# A minibinder against the N-terminal helix of a PTS EIIB domain

The surface this binder covers lies at the N-terminus of its target, a PTS EIIB type-1 domain-containing protein. A largely hydrophobic helix leads through a short loop to a polar patch, and the binder's first and third helices lie along it.

Target sequence: MLKALSRVFKMLTQVNPNLVQDVDTIINAIGGMENLVETGACATRLRLTLKDTSIVNQKALKAHGAHGVVIIDERHIQIIYGVKANTYSQEMEERRIKHI

Starting design: SRAERQFRRFVRELKADLRSIQASVRRMRRRNAGAGGAEARRLARMASAVSRMLAIADEGQARFENLGEDPEALYEEMQRRQRPIIMEFMALM

The predicted pose of the binder on its target:
């Protein structure tokens, strides 16, 4: 019973593994946590402040599911992810805070 | 899709573990037959909690299979609804 109970508790309390995987992919494509300064989102776009937007792997983001990538300037990028943008932003911000 | 595969695996594994827990609680209730009322009430509440979690899983599965509801939203809703019930079960142990 205790092993089954532990598995049920984990299944009901874990962060969605698909969300974790998606955010891992995004963070890797933007050059890692070290490059991430600030997170944010609007309805359909991640709005990120980075140390350097030139190292962003735009092809990896589009392959992951981004509908588009907009380089605003050397420090600002928008990634069009649709309705999941806010969820991604929230998970990315939690990771950023834990690494300060 | 990935979300559909995740939902099917989640429901399958969750139901299997809940049925195992239910079987354990049923064995405890049989061993307690004719014993103290407080223990019988505790075990009855544990059985009720497991049954409610199984009912939510059955409902979610039917909403996915029969109504075509979004599997990612169903996954999140089921976690949200069942989380307090598993905590109730653990508190009774």
């Amino acid at each position: 019973m205790l092993k089954a109970l532990s598995r049920v508790f984990k299944m009901l309390t874990q962060v969605n593994p698909n969300l974790v995987q998606d955010v891992d992919t995004i963070i890797n494509a933007i050059g890692g946590m070290e490059n991430l300064v600030e997170t944010g989102a609007c309805a359909t776009r991640l709005r990120l402040t980075l140390k350097d937007t030139s190292i962003v792997n735009q092809k990896a983001l589009k392959a992951h599911g981004a509908h588009g990538v907009v380089i605003i300037d050397e420090r600002h990028i928008q990634i069009i992810y649709g309705v999941k943008a806010n969820t991604y932003s929230q998970e990315m911000e939690e990771r950023r805070i834990k690494h300060i | 899709s990935r979300a559909e595969r995740q939902f099917r695996r989640f429901v399958r594994e969750l139901k299997a573990d809940l049925r195992s827990i239910q079987a354990s609680v049923r064995r405890m209730r049989r061993r307690n037959a004719g014993a103290g009322g407080a223990e019988a009430r505790r075990l009855a509440r544990m059985a009720s909690a497991v049954s409610r979690m199984l009912a939510i899983a059955d409902e979610g599965q039917a909403r996915f299979e029969n109504l075509g509801e979004d599997p990612e939203a169903l996954y999140e809703e089921m976690q949200r609804r069942q989380r307090p019930i598993i905590m109730e079960f653990m508190a009774l142990m």

Every structure and binding outcome here is computed, not measured. Each round mutates the parent, the best design so far. Residues belong to the binder unless marked as the target's.

## Along the target helix

Round 1 makes mutant R83I with M87I; predicted binding is diminished. R83 hydrogen-bonds to the backbone of target L12 and touches target T13. Isoleucine rests against target L12, but its side chain cannot donate that bond, a plausible cost. Position 87 also loses its glancing contact with target F9.

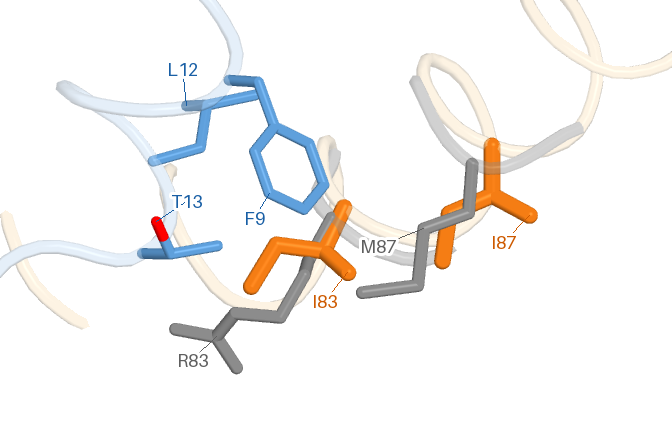
R83I and M87I, with old side chains gray, new ones orange, and target F9, L12 and T13 blue. In every panel, a dashed line is a polar contact in that particular model; the description keeps to bonds found in a majority of the models.

In round 2, it is L18D with I86K that is evaluated, and the result is a far looser predicted binder. The parent's L18 touches target V8, while I86 covers target L5, V8 and L12. The variant has no reliable pose, probably because burying charges against these hydrocarbon side chains is costly.

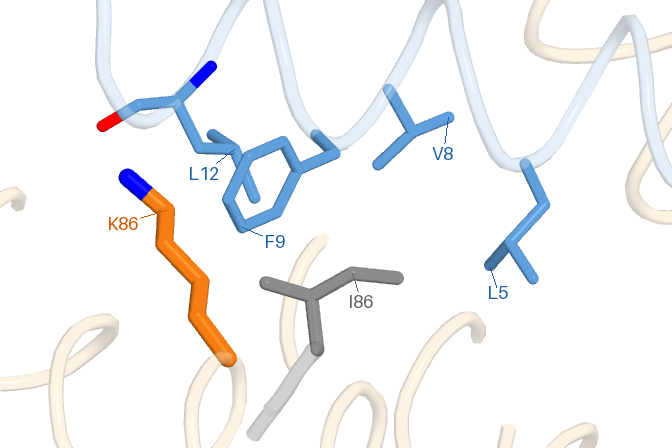
I86K overlaid on the parent's pose, beside target L5, V8, F9 and L12.

With R83I and I86V in round 3, predicted affinity falls. Position 83 again loses its backbone hydrogen bond, and the shorter valine keeps target L12 but no longer reaches target L5 or V8. Either loss could matter.

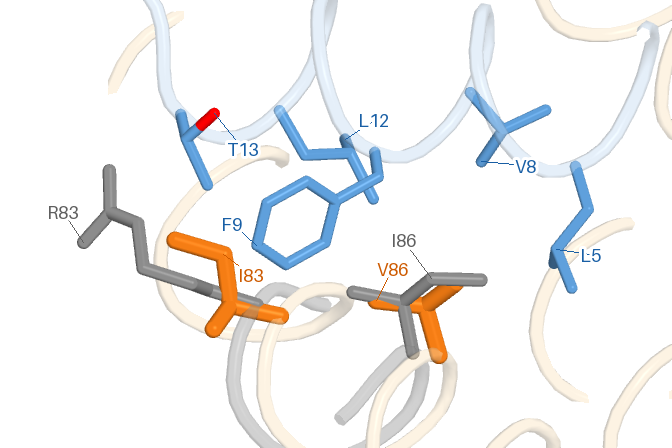
I86V and R83I near target L5, V8, L12 and T13.

Round 4 flags Q6E with D17N as probably looser than the parent. Position 6 gives up hydrogen bonds to target N16 and N18. Neutral N17 still touches target A4 and R7, but loses aspartate's salt bridge to the latter and its contact with target V8.

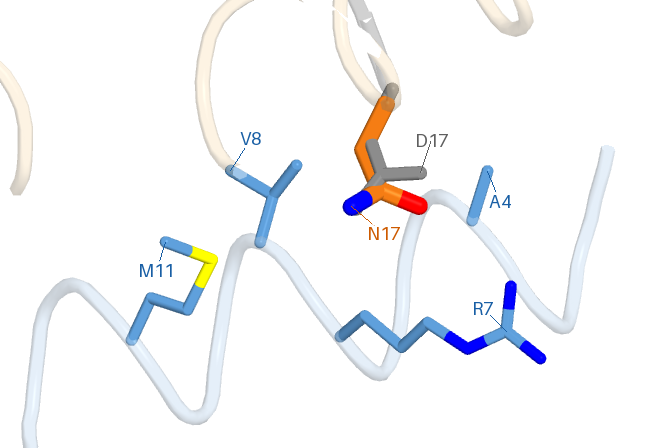
D17N beside target A4, R7, V8 and M11.

In round 5, our model estimates that D17Y with I21P boosts binding. Tyrosine trades the salt bridge with target R7 for a hydrogen bond and touches target M11 instead of V8, so its broad ring may suit these long side chains. Proline, usually awkward in a helix, keeps target M1 and L5 but leaves target A4. Nearby, E13 gains contact with target M11. Neither mutation can take sole credit, and both carry forward.

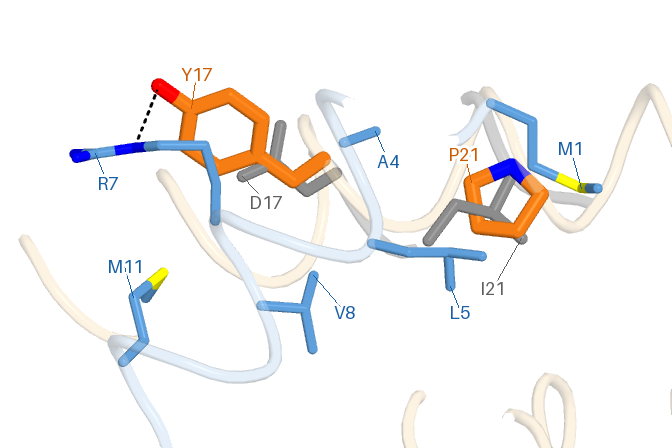
D17Y and I21P against target M1, A4, L5, R7 and M11.

The Q6R and Y17D variant's predicted affinity decreases sharply in round 6, and its placement is uncertain. It removes the ring lying against target A4, R7 and M11 and replaces the amide bonded to target N16 and N18. The starting design accommodates D17, so R6, or aspartate combined with P21, may be responsible.

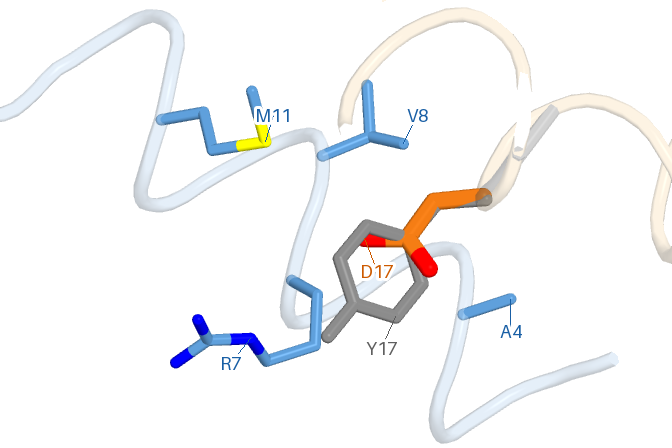
Y17D overlaid on the parent's pose, beside target A4, R7, V8 and M11.

Round 7 makes mutant R83Q; predicted binding is greatly diminished, with no dependable pose. This single change isolates the arginine's importance. Glutamine can donate hydrogen bonds but, like isoleucine, is shorter and uncharged, suggesting that the backbone of target L12, near the helix end, favors arginine's reach or charge.

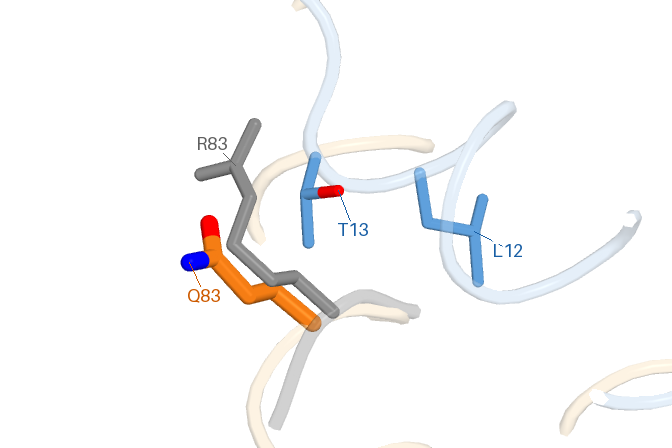
R83Q overlaid on the parent's pose, near target L12 and T13.

Round 8 evaluates Q6E with Y17L, giving a much looser predicted binder. E6 hydrogen-bonds to target N18 but not N16. Leucine touches target A4, R7 and V8, without tyrosine's contact with target M11 or bond to target R7. Both ends of the interface may suffer.

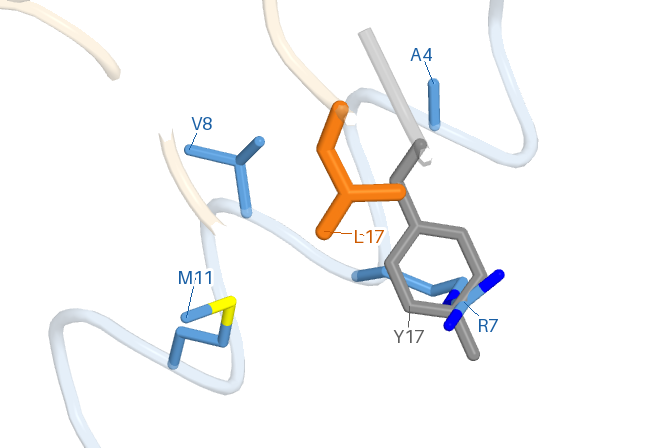
Y17L beside target A4, R7, V8 and M11.

## The hydrophobic face and its borders

With E76K and M87L in round 9, modelled affinity falls steeply. The parent's E76 hydrogen-bonds to target N16, and M87 now rests on target F9. Lysine reverses a charge and leucine adds a branch, but without a trustworthy pose their effects remain unclear.

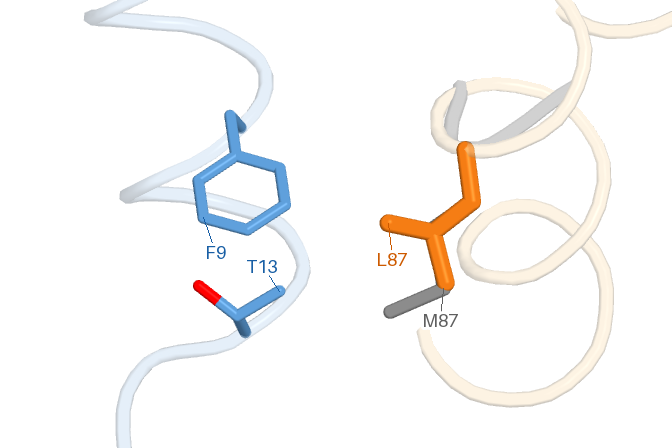
M87L overlaid on the parent's pose, near target F9 and T13.

Round 10 flags E13I with M87I as probably far looser, with no settled placement. Flexible side chains touching target M11 and F9, respectively, give way to isoleucines. Branching close to the backbone may limit their reach or strain the binder's helices.

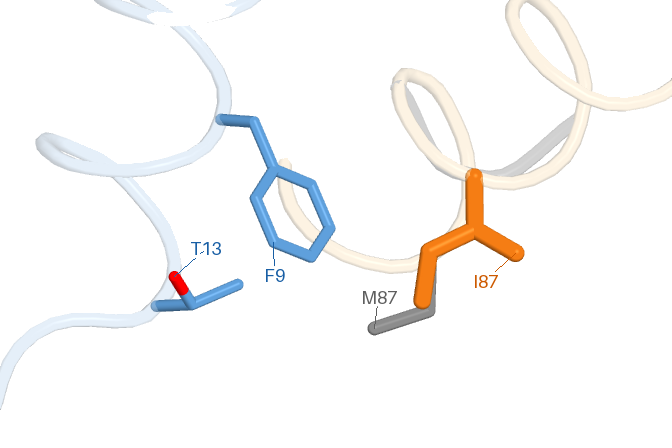
M87I overlaid on the parent's pose, near target F9 and T13.

In round 11, our model estimates that L18H with E72R greatly weakens binding, and it cannot place the variant reliably. Histidine brings polarity to a leucine contact with target V8. Arginine replaces the salt-bridge partner of target K84 with a like charge. Both are plausible penalties.

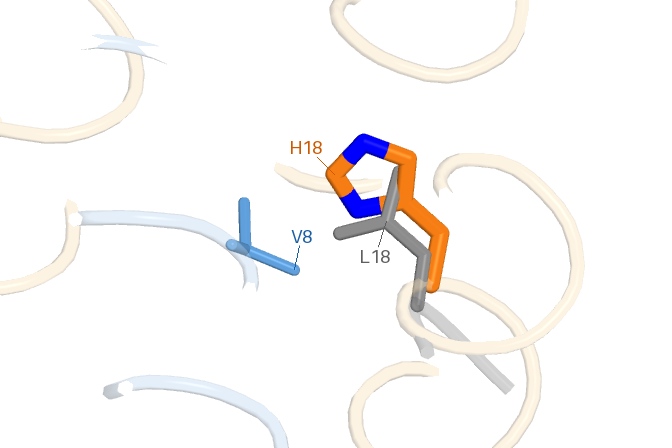
L18H overlaid on the parent's pose, beside target V8.

The F10K and L14F variant's expected affinity decreases markedly in round 12. In the parent, F10 covers target M11 and L12, and L14 meets target V8. The new contacts are uncertain, but lysine may bring charge into a greasy patch while phenylalanine crowds it.

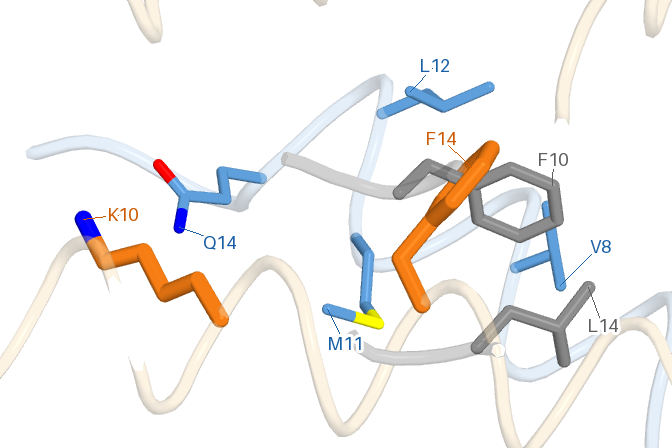
L14F and F10K near target V8, M11, L12 and Q14.

## The helix end, loop and polar patch

Round 13 makes mutant Q79R; predicted binding is enhanced. Like glutamine, arginine hydrogen-bonds to the backbone of target M11 and Q14 and lies against target L12, so the contacts alone do not explain the gain. Positive charge may suit the carbonyl oxygens exposed where the target helix ends. Q79R joins the parent.

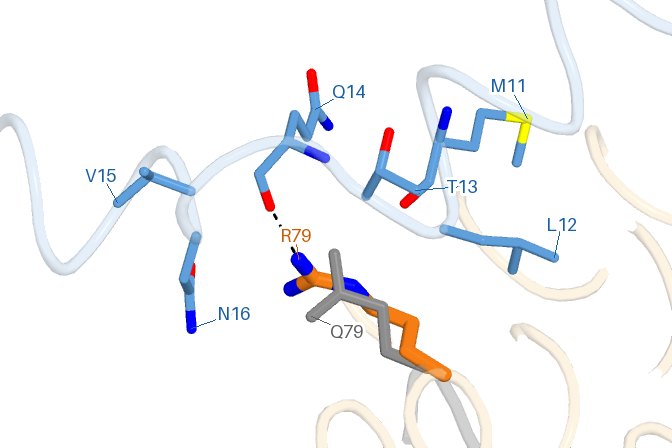
Q79R beside the target stretch from M11 to N16.

In round 14, it is Y75F with R79M that is tested, and the predicted binder is far looser, lacking a clear pose. Methionine cannot reproduce arginine's bonds to the target backbone, and the ring beside target N16 loses its hydroxyl. Either loss of polarity could contribute.

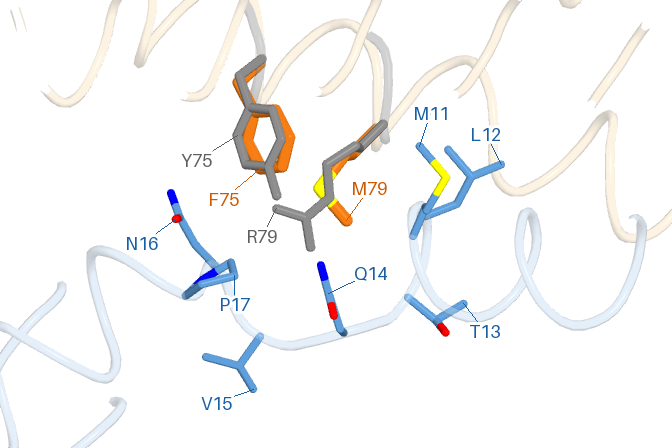
R79M and Y75F overlaid on the parent's pose, along target M11 to P17.

With Y75E alone in round 15, predicted affinity drops a long way, and no convincing pose emerges. Tyrosine leans on target N16, and the smaller, charged glutamate is probably a poor substitute for its ring.

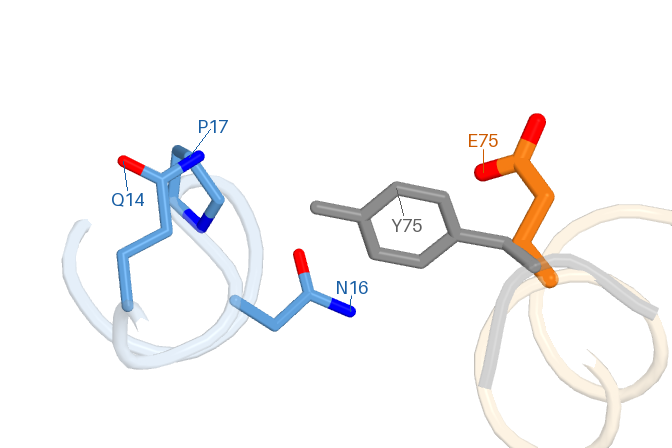
Y75E overlaid on the parent's pose, near target Q14, N16 and P17.

Round 16 flags R2K with F10A as probably much looser, its placement unresolved. R2 touches target N18, hydrogen-bonds to target Q21 and forms a salt bridge with target D22. Lysine keeps the charge but not the forked geometry, while alanine likely uncovers target M11 and L12.

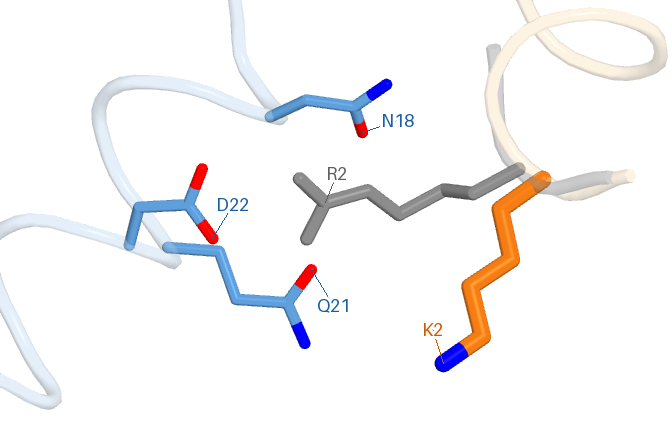
R2K overlaid on the parent's pose, beside target N18, Q21 and D22.

In round 17, our model estimates that M53F severely reduces binding and offers no firm pose. M53, on the second helix, only grazes target L12, which hardly explains the result. A rigid ring might disturb the packing of the binder's own helices.

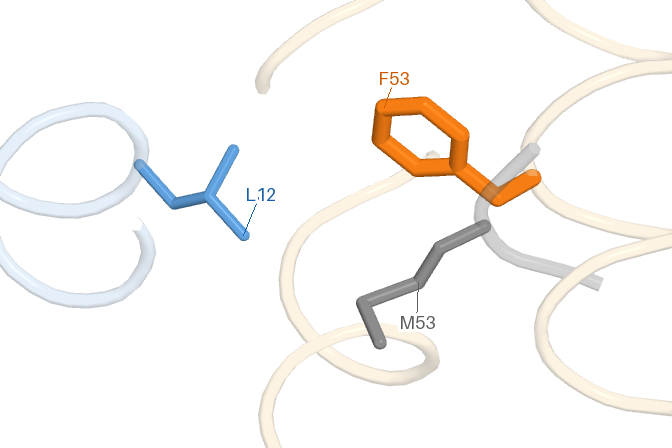
M53F overlaid on the parent's pose, near target L12.

The R2F and Q82F variant's computed affinity decreases greatly in round 18. F2 lies against target P17, N18 and Q21 without arginine's hydrogen bond or salt bridge, and Q6 loses its bonds too. F82 touches target L12 just as glutamine does. The disrupted polar patch seems the likelier cause, though neither mutation is tested alone.

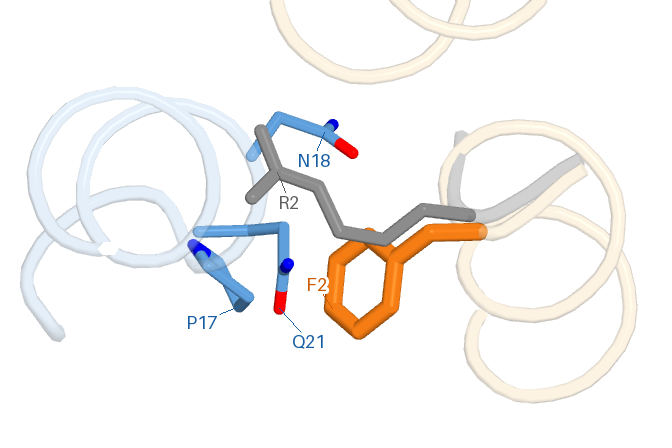
R2F near target P17, N18 and Q21, with the parent overlaid on the variant's pose.

Round 19 makes mutant M87F; predicted binding is roughly preserved. Methionine only brushes target F9 in this parent, whereas phenylalanine rests on target F9 and T13. The added contact brings no clear benefit, and M87 stays.

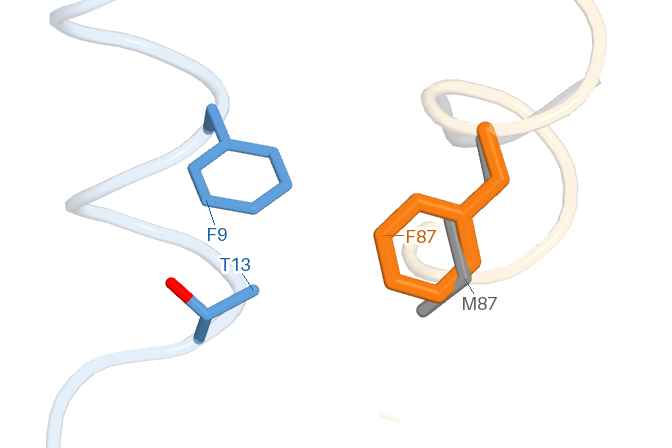
M87F beside target F9 and T13.

## The whole interface

The best design carries D17Y, I21P and Q79R, and is predicted to bind more tightly than the start, with a confidently modelled interface.

Final sequence: SRAERQFRRFVRELKAYLRSPQASVRRMRRRNAGAGGAEARRLARMASAVSRMLAIADEGQARFENLGEDPEALYEEMRRRQRPIIMEFMALM

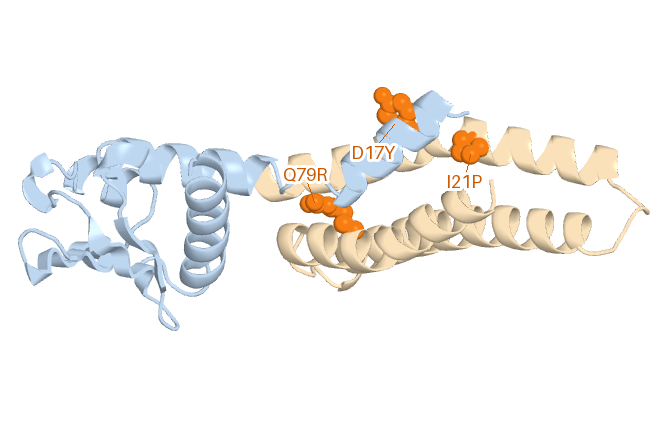
The final complex, with the target pale blue, the binder pale orange and the side chains changed from the start as orange spheres.

The predictions favor a binder that covers the target helix with nonpolar side chains, notably F10, L14, L18 and I86 against target V8, M11 and L12. Toward the target's N-terminus, they favor the aromatic Y17 together with the compact P21. Where that helix ends, they prefer arginines at 79 and 83, bonded to the target backbone, each supported by a single mutation. Beyond it, they favor Y75 against target N16 and appear to prefer matched polar partners at R2, Q6, E72 and E76, although those four change only alongside other mutations.

The predictions argue against putting charge on the hydrophobic face, shrinking its side chains, trading hydrogen bonds and salt bridges for plain packing, or placing a bulky ring at position 53.